A tryptophan in a loop is the landmark of this site on Immunity protein 7 from Lentzea, and the starting 82-residue minibinder meets it with both its first and third helices. Every structure and every effect on binding described here is computed, and none is measured.

Target sequence: MPEQPSPHRQKHRQMQWSIGVLGDFVWMNLPEARPFLAERIAAEVEEAIDHDRELQPIQPMDTARDVLWYPLIQPALDAEPMDEEWVTRLLRIVREAWELEPPPWEDTRYGLRVYVLENLDVPDYLPIVERLDPALHAVIRNVIGS

Starting binder: GISEENIERFEKVIEILKQKNPDKDEILDILLEIAESILENNAPSEAQAKLPGVVALVVRRLKISPDDPQLQEILKIIEQMN

Backbone model:
């Protein structure tokens, strides 16, 4: 009879292949991001198959870069005319994600800092953040010091 | 439990994808089982997020016709998820 995997193995596999706390938050609260998250998951599975390695979790930095910043936040900020309701909603998602409580092996704040907050902290975008989400603007000032 | 079953189903799909000539019908059967499991439980879950990505990979890698009736059934369930 085939042996069932041990409880330790099952728990380990769940931790190894996950979308993480940030990914779950984005999936649940930002439906517009779902196609990009799906693409990121597909890329992980494909890379694992192609390199004959175990599946790995979707890192917070990958979600911040490939799901939030490049496909959604940057285009929304660059749009002419800018859709202020859409940008406000995106900024709220970032601010709420900043307050997530991930497990220690998921550095959600580092991923958001590198690919979202630092990218917002430029002359073209920072005044928009200050106007539309002063609380997030304060987070950027405290974290980056500008 | 249901979460463990779906994890095992996803792992089985990936195992089949590693074969030299993956069986499309077997993969789609398993993906439909996952989709139906998610729909029956109507719960947000990591499986809800993983299913569209795995389906997209399977479609791309096996060049599954967009008109495939089983694929269409799976995609309809995905569309129904929040």
């Amino acid at each position: 009879m085939p042996e069932q995997p041990s409880p330790h193995r099952q728990k380990h596999r769940q931790m190894q292949w996950s979308i993480g706390v940030l990914g779950d938050f984005v999936w649940m609260n930002l439906p517009e991001a779902r196609p990009f998250l799906a693409e990121r998951i597909a890329a992980e599975v494909e890379e694992a198959i192609d390199h004959d390695r175990e599946l790995q979790p979707i890192q917070p930095m990958d979600t911040a870069r490939d799901v939030l910043w490049y496909p959604l936040i940057q285009p929304a900020l660059d749009a002419e005319p800018m859709d202020e309701e859409w940008v406000t909603r995106l900024l709220r998602i970032v601010r709420e994600a900043w307050e997530l409580e991930p497990p220690p092996w998921e550095d959600t704040r580092y991923g958001l800092r590198v690919y979202v907050l630092e990218n917002l902290d430029v002359p073209d975008y920072l005044p928009i953040v200050e106007r539309l989400d002063p609380a997030l603007h304060a987070v950027i000032r405290n974290v980056i010091g500008s | 439990g249901i979460s463990e079953e779906n994890i095992e189903r996803f792992e089985k799909v990936i195992e089949i994808l590693k074969q030299k000539n993956p069986d499309k019908d077997e993969i789609l059967d398993i993906l439909l089982e996952i989709a139906e499991s998610i729909l029956e439980n109507n719960a947000p879950s990591e499986a809800q997020a993983k299913l569209p990505g795995v389906v997209a990979l399977v479609v791309r890698r096996l060049k599954i016709s967009p008109d495939d009736p089983q694929l269409q059934e799976i995609l309809k369930i995905i569309e129904q998820m929040n």

Each variant carries one or two swaps in the binder and is compared with the incumbent, the best design so far.

Binder Asn82, at the end of the chain, only grazes target Arg34. Before p.Asn82Trp goes on the order sheet, does it hurt binding?

Prediction: No, it is essentially neutral, and the starting design stays. The indole rests against target Trp27, Arg34 and Pro35, but contacts made by a probably mobile terminus may be worth little.

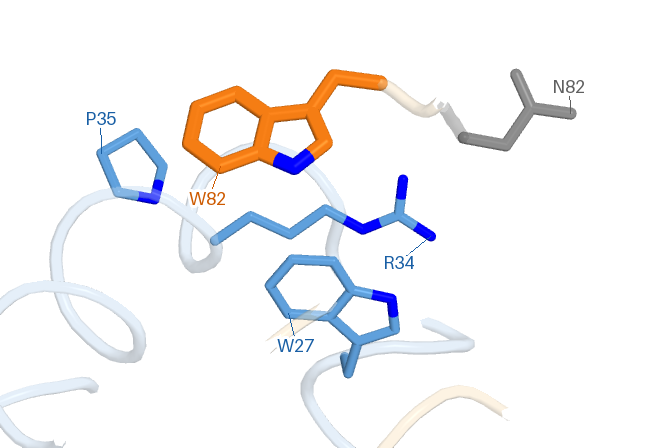
p.Asn82Trp near target Trp27, Arg34 and Pro35, with the old binder laid onto the new pose, the old side chain gray, the new one orange and target residues blue. Here and below, any dashes link polar atoms that lie close in one sampled model; the discussion ignores those that don't recur across predictions.

Binder Arg61, in helix 3, forms salt bridges with target Glu46 and Asp50. Does p.Arg61Met leave binding intact?

Prediction: No, it impairs binding severely, and the swap is dropped. The model finds no reliable placement for the binder. Methionine is long but uncharged, so the likely cause is the loss of both salt bridges.

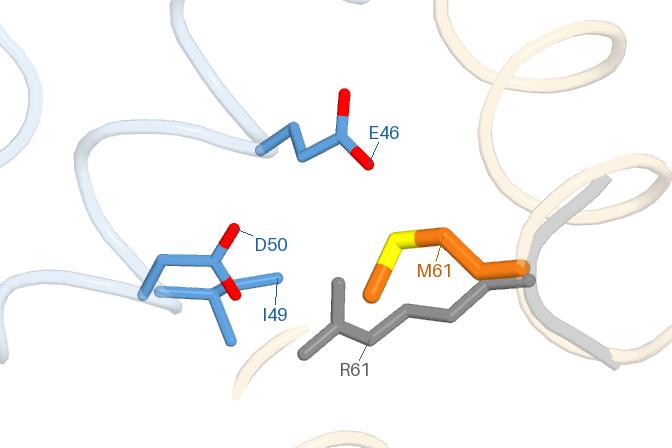
p.Arg61Met laid onto the earlier pose, beside target Glu46, Ile49 and Asp50.

Binder Ser45, in helix 3, has no consistent contact with the target. What's the likely effect of p.Ser45Ala?

Prediction: Likely a gain in binding, and this variant becomes the incumbent. Ala45 nestles against target Asp24, Trp27 and Met28, although binder Glu46 loses its hydrogen bond to the target Ile19 backbone. A methyl group probably suits this largely nonpolar patch better than a hydroxyl, and alanine also favors a helix.

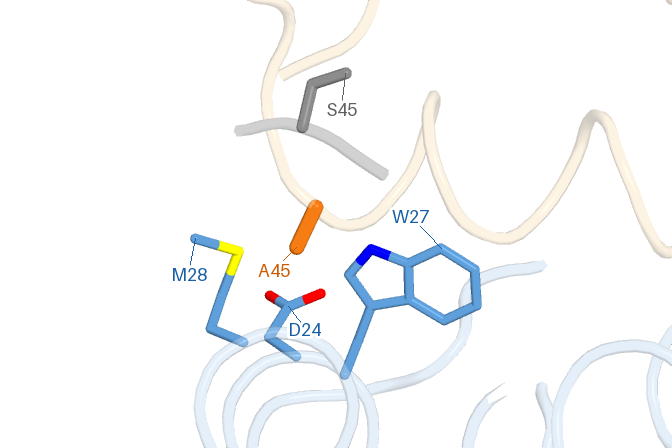
p.Ser45Ala with target Asp24, Trp27 and Met28.

Binder Glu46 now lies against target Ser18, close to the like charge of target Asp24. Would p.Glu46Thr disrupt binding?

Prediction: No, binding looks undisturbed, and the incumbent stays. Thr46 hydrogen-bonds to target Asp24. Removing the repulsion brings no clear gain, which suggests it costs little.

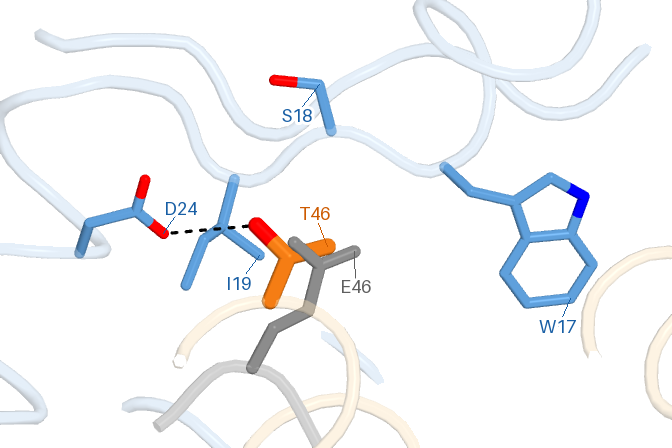
p.Glu46Thr with target Trp17, Ser18, Ile19 and Asp24.

Binder Glu8, in helix 1, makes no lasting target contact. Before we order p.Glu8Asp, does it hurt binding?

Prediction: No, it is about neutral and is not kept. Asp8 and binder Glu4 both gain salt bridges to target Arg13. Binder Glu11 pairs with that arginine from the start, so further partners may add little.

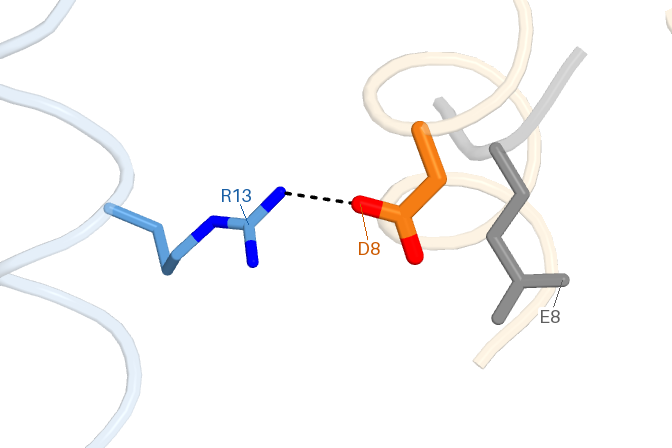
p.Glu8Asp with target Arg13.

Binder Ala49, in helix 3, sits against target Trp27. Does p.Ala49Phe leave binding intact?

Prediction: No, it impairs binding and is set aside. The ring reaches target Ile19, Trp27 and Ile41, but binder Ala45 loses touch with target Asp24 and Trp27. The extra bulk probably levers this end of the helix away.

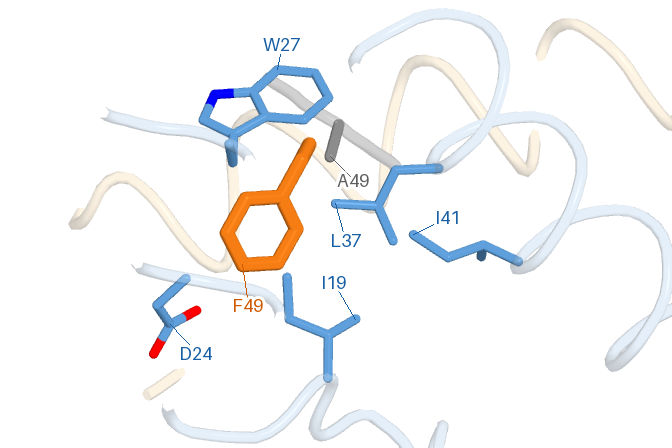
p.Ala49Phe with target Ile19, Asp24, Trp27, Leu37 and Ile41.

Binder Ala56, further along helix 3, has no regular partner on the target. What's the likely effect of p.Ala56Ile?

Prediction: Likely a gain in binding, making this the new incumbent. Ile56 lies across target Ala38, Glu39 and Ala42, while binder Arg60 gives up its salt bridge to target Glu46. The larger, branched side chain appears to span a gap that alanine leaves open.

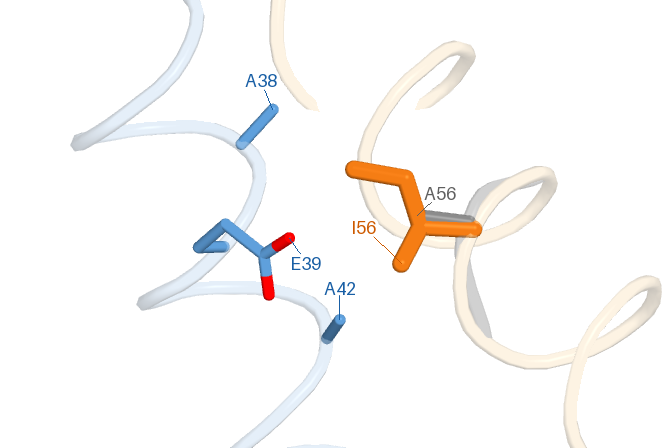
p.Ala56Ile with target Ala38, Glu39 and Ala42.

Binder Leu17, in helix 1, leans on target Ile49. Would p.Leu17Arg disrupt binding?

Prediction: Yes, binding is badly disrupted, and leucine stays. No trustworthy pose emerges, so there are no new contacts to read. A charge is presumably a poor partner for isoleucine, and it might also disturb the binder's own packing.

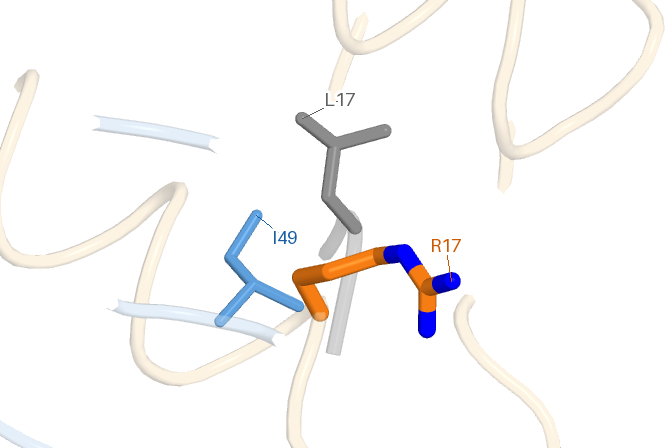
p.Leu17Arg with target Ile49.

Binder Ala45 touches target Asp24, Trp27 and Met28, and binder Ala49 touches that same tryptophan. Before p.Ala45Ile + p.Ala49Val goes on the order sheet, does it hurt binding?

Prediction: Yes, binding suffers, and both alanines stay. Ile45 keeps the same partners and Val49 adds target Ile19 and Ile41, but binder Gln48 loses its hydrogen bond and packing with target Trp27. Crowding is plausible, as with Phe49, though neither swap can be blamed alone.

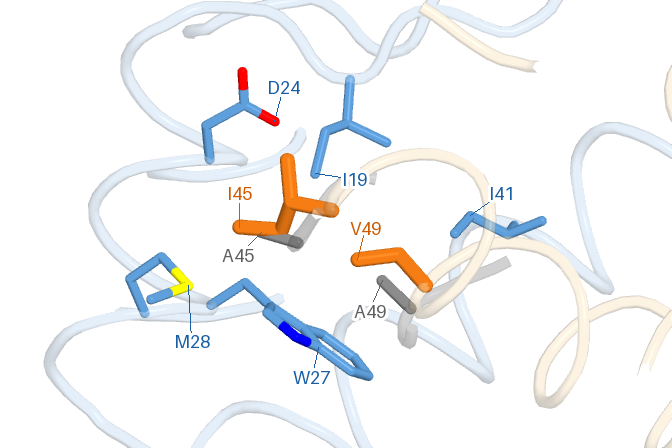
p.Ala45Ile + p.Ala49Val with target Ile19, Asp24, Trp27, Met28 and Ile41.

Binder Glu46 lies by target Ser18 and Asp24, while binder Lys50 rests on target Trp17 and hydrogen-bonds to its backbone. Does p.Glu46Asp + p.Lys50Tyr leave binding intact?

Prediction: Yes, and it improves it, so both swaps enter the incumbent. Asp46 hydrogen-bonds to the target Ile19 backbone. Tyr50 contacts target Trp17, Ser18, Ile19 and Ile41 and hydrogen-bonds to the Ser18 backbone. A shorter acid may fit the loop better, and a ring may cover more nonpolar surface, but the credit cannot be divided.

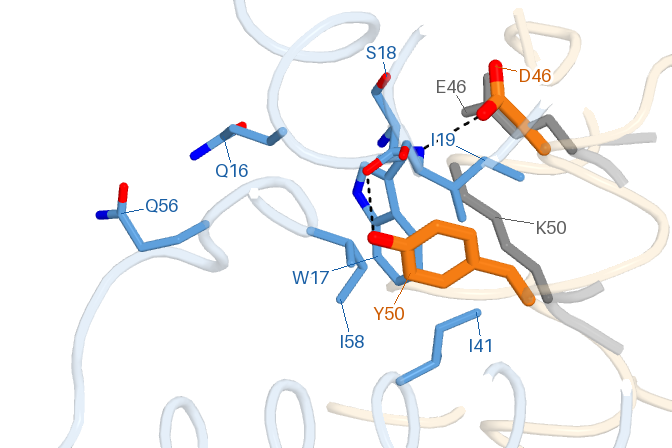
p.Glu46Asp + p.Lys50Tyr with target Trp17, Ser18, Ile19 and Ile41.

Binder Gln48, in helix 3, both presses on target Trp27 and hydrogen-bonds to it. What's the likely effect of p.Gln48Leu?

Prediction: Likely no real change, so glutamine stays. Leu48 keeps the packing without the hydrogen bond, suggesting that this bond is dispensable.

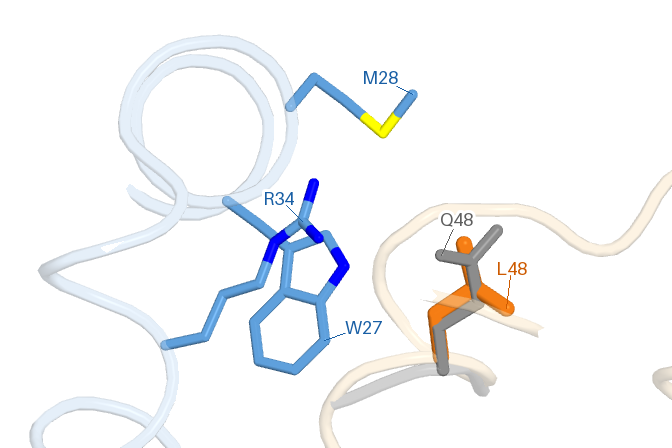
p.Gln48Leu with target Trp27, Met28 and Arg34.

Binder Tyr50 contacts target Trp17, Ser18, Ile19 and Ile41, with a hydrogen bond to the Ser18 backbone. Would p.Tyr50Phe disrupt binding?

Prediction: No, binding looks undisturbed, and the incumbent stands. Phe50 keeps the same neighbors but loses the hydrogen bond. Whatever tyrosine contributes probably comes from its ring rather than its hydroxyl.

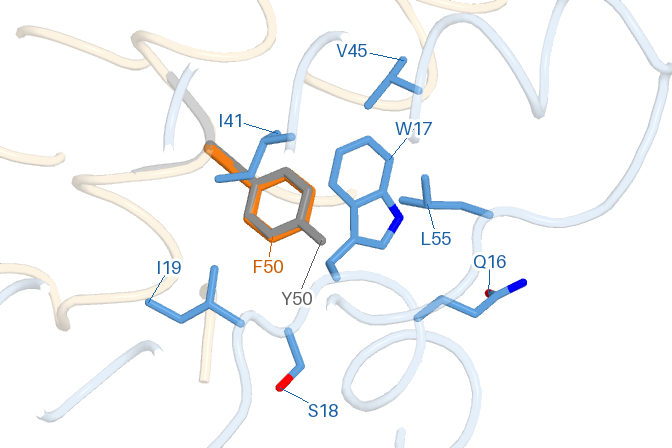
p.Tyr50Phe with target Trp17, Ser18, Ile19 and Ile41.

In helix 1, binder Glu4 brushes target Pro5, Gln10 and Gln14, and binder Glu8 brushes target Arg13. Before we order p.Glu4Arg + p.Glu8Ile, does it hurt binding?

Prediction: No, it is essentially neutral, and neither swap is kept. Arg4 hydrogen-bonds to target Gln4 and lies along target Pro5 and Gln10, while Ile8 finds no stable partner. These positions seem peripheral to the interface.

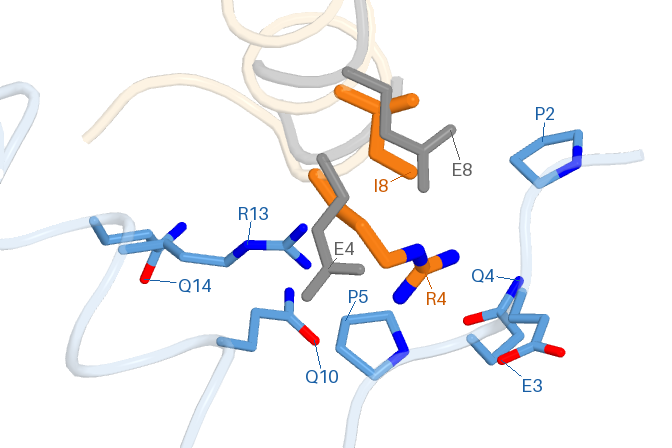
p.Glu4Arg + p.Glu8Ile with target Gln4, Pro5, Gln10, Arg13 and Gln14.

Binder Gly53, in helix 3, makes only glancing contact with target Ala38, Ile41 and Ala42. Does p.Gly53Asn leave binding intact?

Prediction: No, it impairs binding greatly, and glycine stays. Asn53 presses on target Ala38 and Ile41, while binder Ile14 loses target Val45 and binder Leu17 loses target Ile49. A polar side chain in this tight, nonpolar space probably shifts the binder and loosens the hold of helix 1.

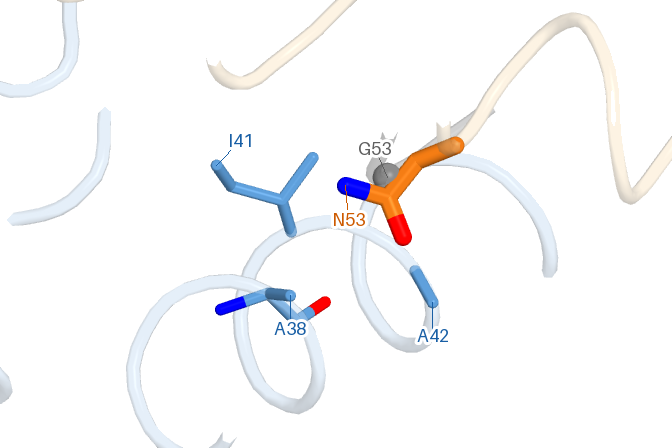
p.Gly53Asn with target Ala38, Ile41 and Ala42.

Binder Ile56 covers target Ala38, Glu39 and Ala42. What's the likely effect of p.Ile56Thr?

Prediction: Likely no real change, and isoleucine stays. Thr56 retains only target Ala42, which binder Leu57 now also touches. Threonine and isoleucine both branch at the beta carbon, so modest bulk near the backbone may matter more here than full reach.

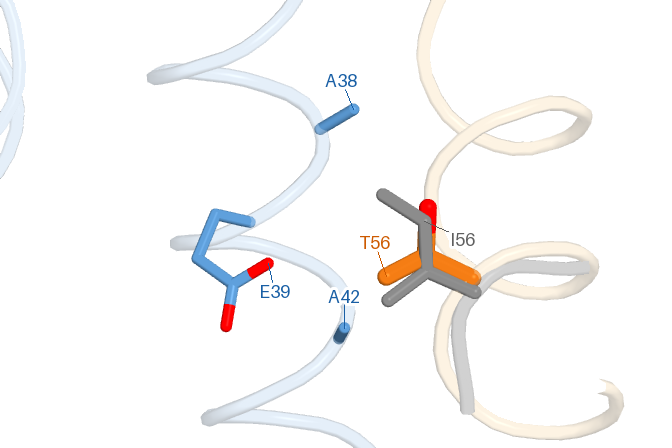
p.Ile56Thr with target Ala38, Glu39 and Ala42.

Binder Phe10, in helix 1, rests on target Trp17. Would p.Phe10Leu disrupt binding?

Prediction: No, binding looks much the same, and the swap is not carried forward. Leu10 still meets the tryptophan, so a nonpolar side chain seems sufficient, even without an aromatic ring.

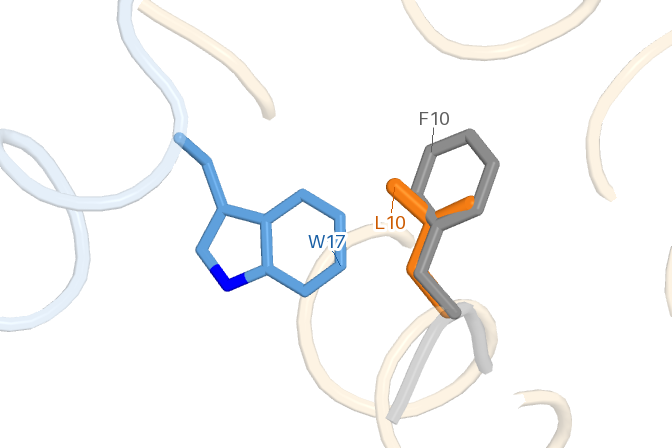
p.Phe10Leu with target Trp17.

Binder Ile14, in helix 1, touches target Trp17, Val45 and Ile49, and binder Gln48 packs against and hydrogen-bonds to target Trp27. Before p.Ile14Val + p.Gln48Met goes on the order sheet, does it hurt binding?

Prediction: No, it is essentially neutral, and the incumbent holds. Val14 loses target Val45 but keeps the other two partners, and Met48 lies on target Trp27 without the hydrogen bond. The pair probably preserves enough nonpolar contact, though opposing effects could cancel.

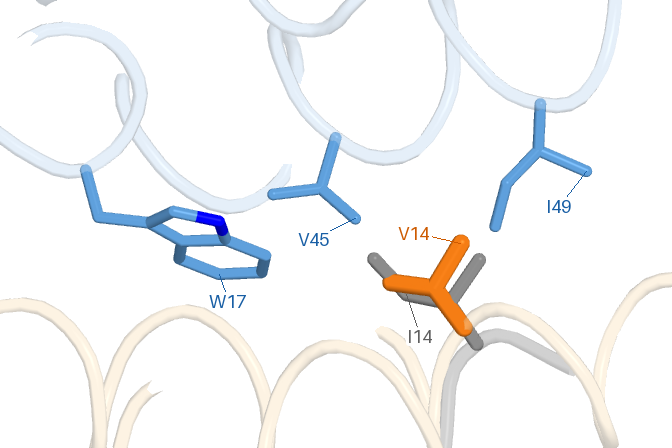
p.Ile14Val with target Trp17, Val45 and Ile49.

Binder Lys18, in helix 1, lies against target Ile49. Does p.Lys18Arg leave binding intact?

Prediction: Yes, essentially untouched, and lysine stays. Arg18 trades that packing for a salt bridge with target Asp52, apparently an even exchange.

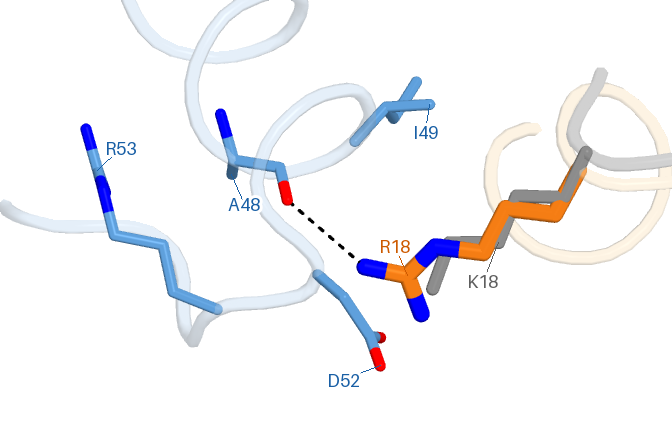
p.Lys18Arg with target Ala48, Ile49, Asp52 and Arg53.

The best design overall is p.Ser45Ala + p.Glu46Asp + p.Lys50Tyr + p.Ala56Ile. It is predicted to bind far better than the starting design, and its interface is modelled with confidence.

Final binder: GISEENIERFEKVIEILKQKNPDKDEILDILLEIAESILENNAPADAQAYLPGVVILVVRRLKISPDDPQLQEILKIIEQMN

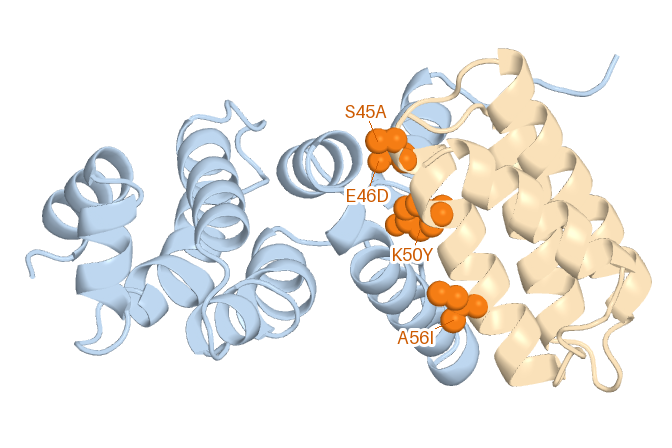
The whole final complex, with the target pale blue, the binder pale orange and the side chains that differ from the start as orange spheres.

For this target, the predictions favor a close-fitting helix 3 with small residues where it approaches most tightly. That means alanine at binder positions 45 and 49, against target Trp27, and glycine at 53, facing target Ala38, Ile41 and Ala42. They favor a branched residue at 56, isoleucine or threonine, and an aromatic ring at 50, tyrosine or phenylalanine, beside the target's Trp17 loop. That ring is tested only in company with Asp46. Binder position 48 accepts glutamine or leucine, and methionine alongside Val14.

The predictions also favor keeping binder Arg61 opposite target Glu46 and Asp50, and Leu17 against target Ile49. Binder positions 10 and 14 cover target Trp17 and tolerate somewhat smaller nonpolar residues. The changes to avoid are removing the charge at 61, adding one at 17, and crowding 53 or the 45 and 49 pair. Extra contacts at the margins, at binder positions 4, 8, 18 and 82, bring no clear predicted gain.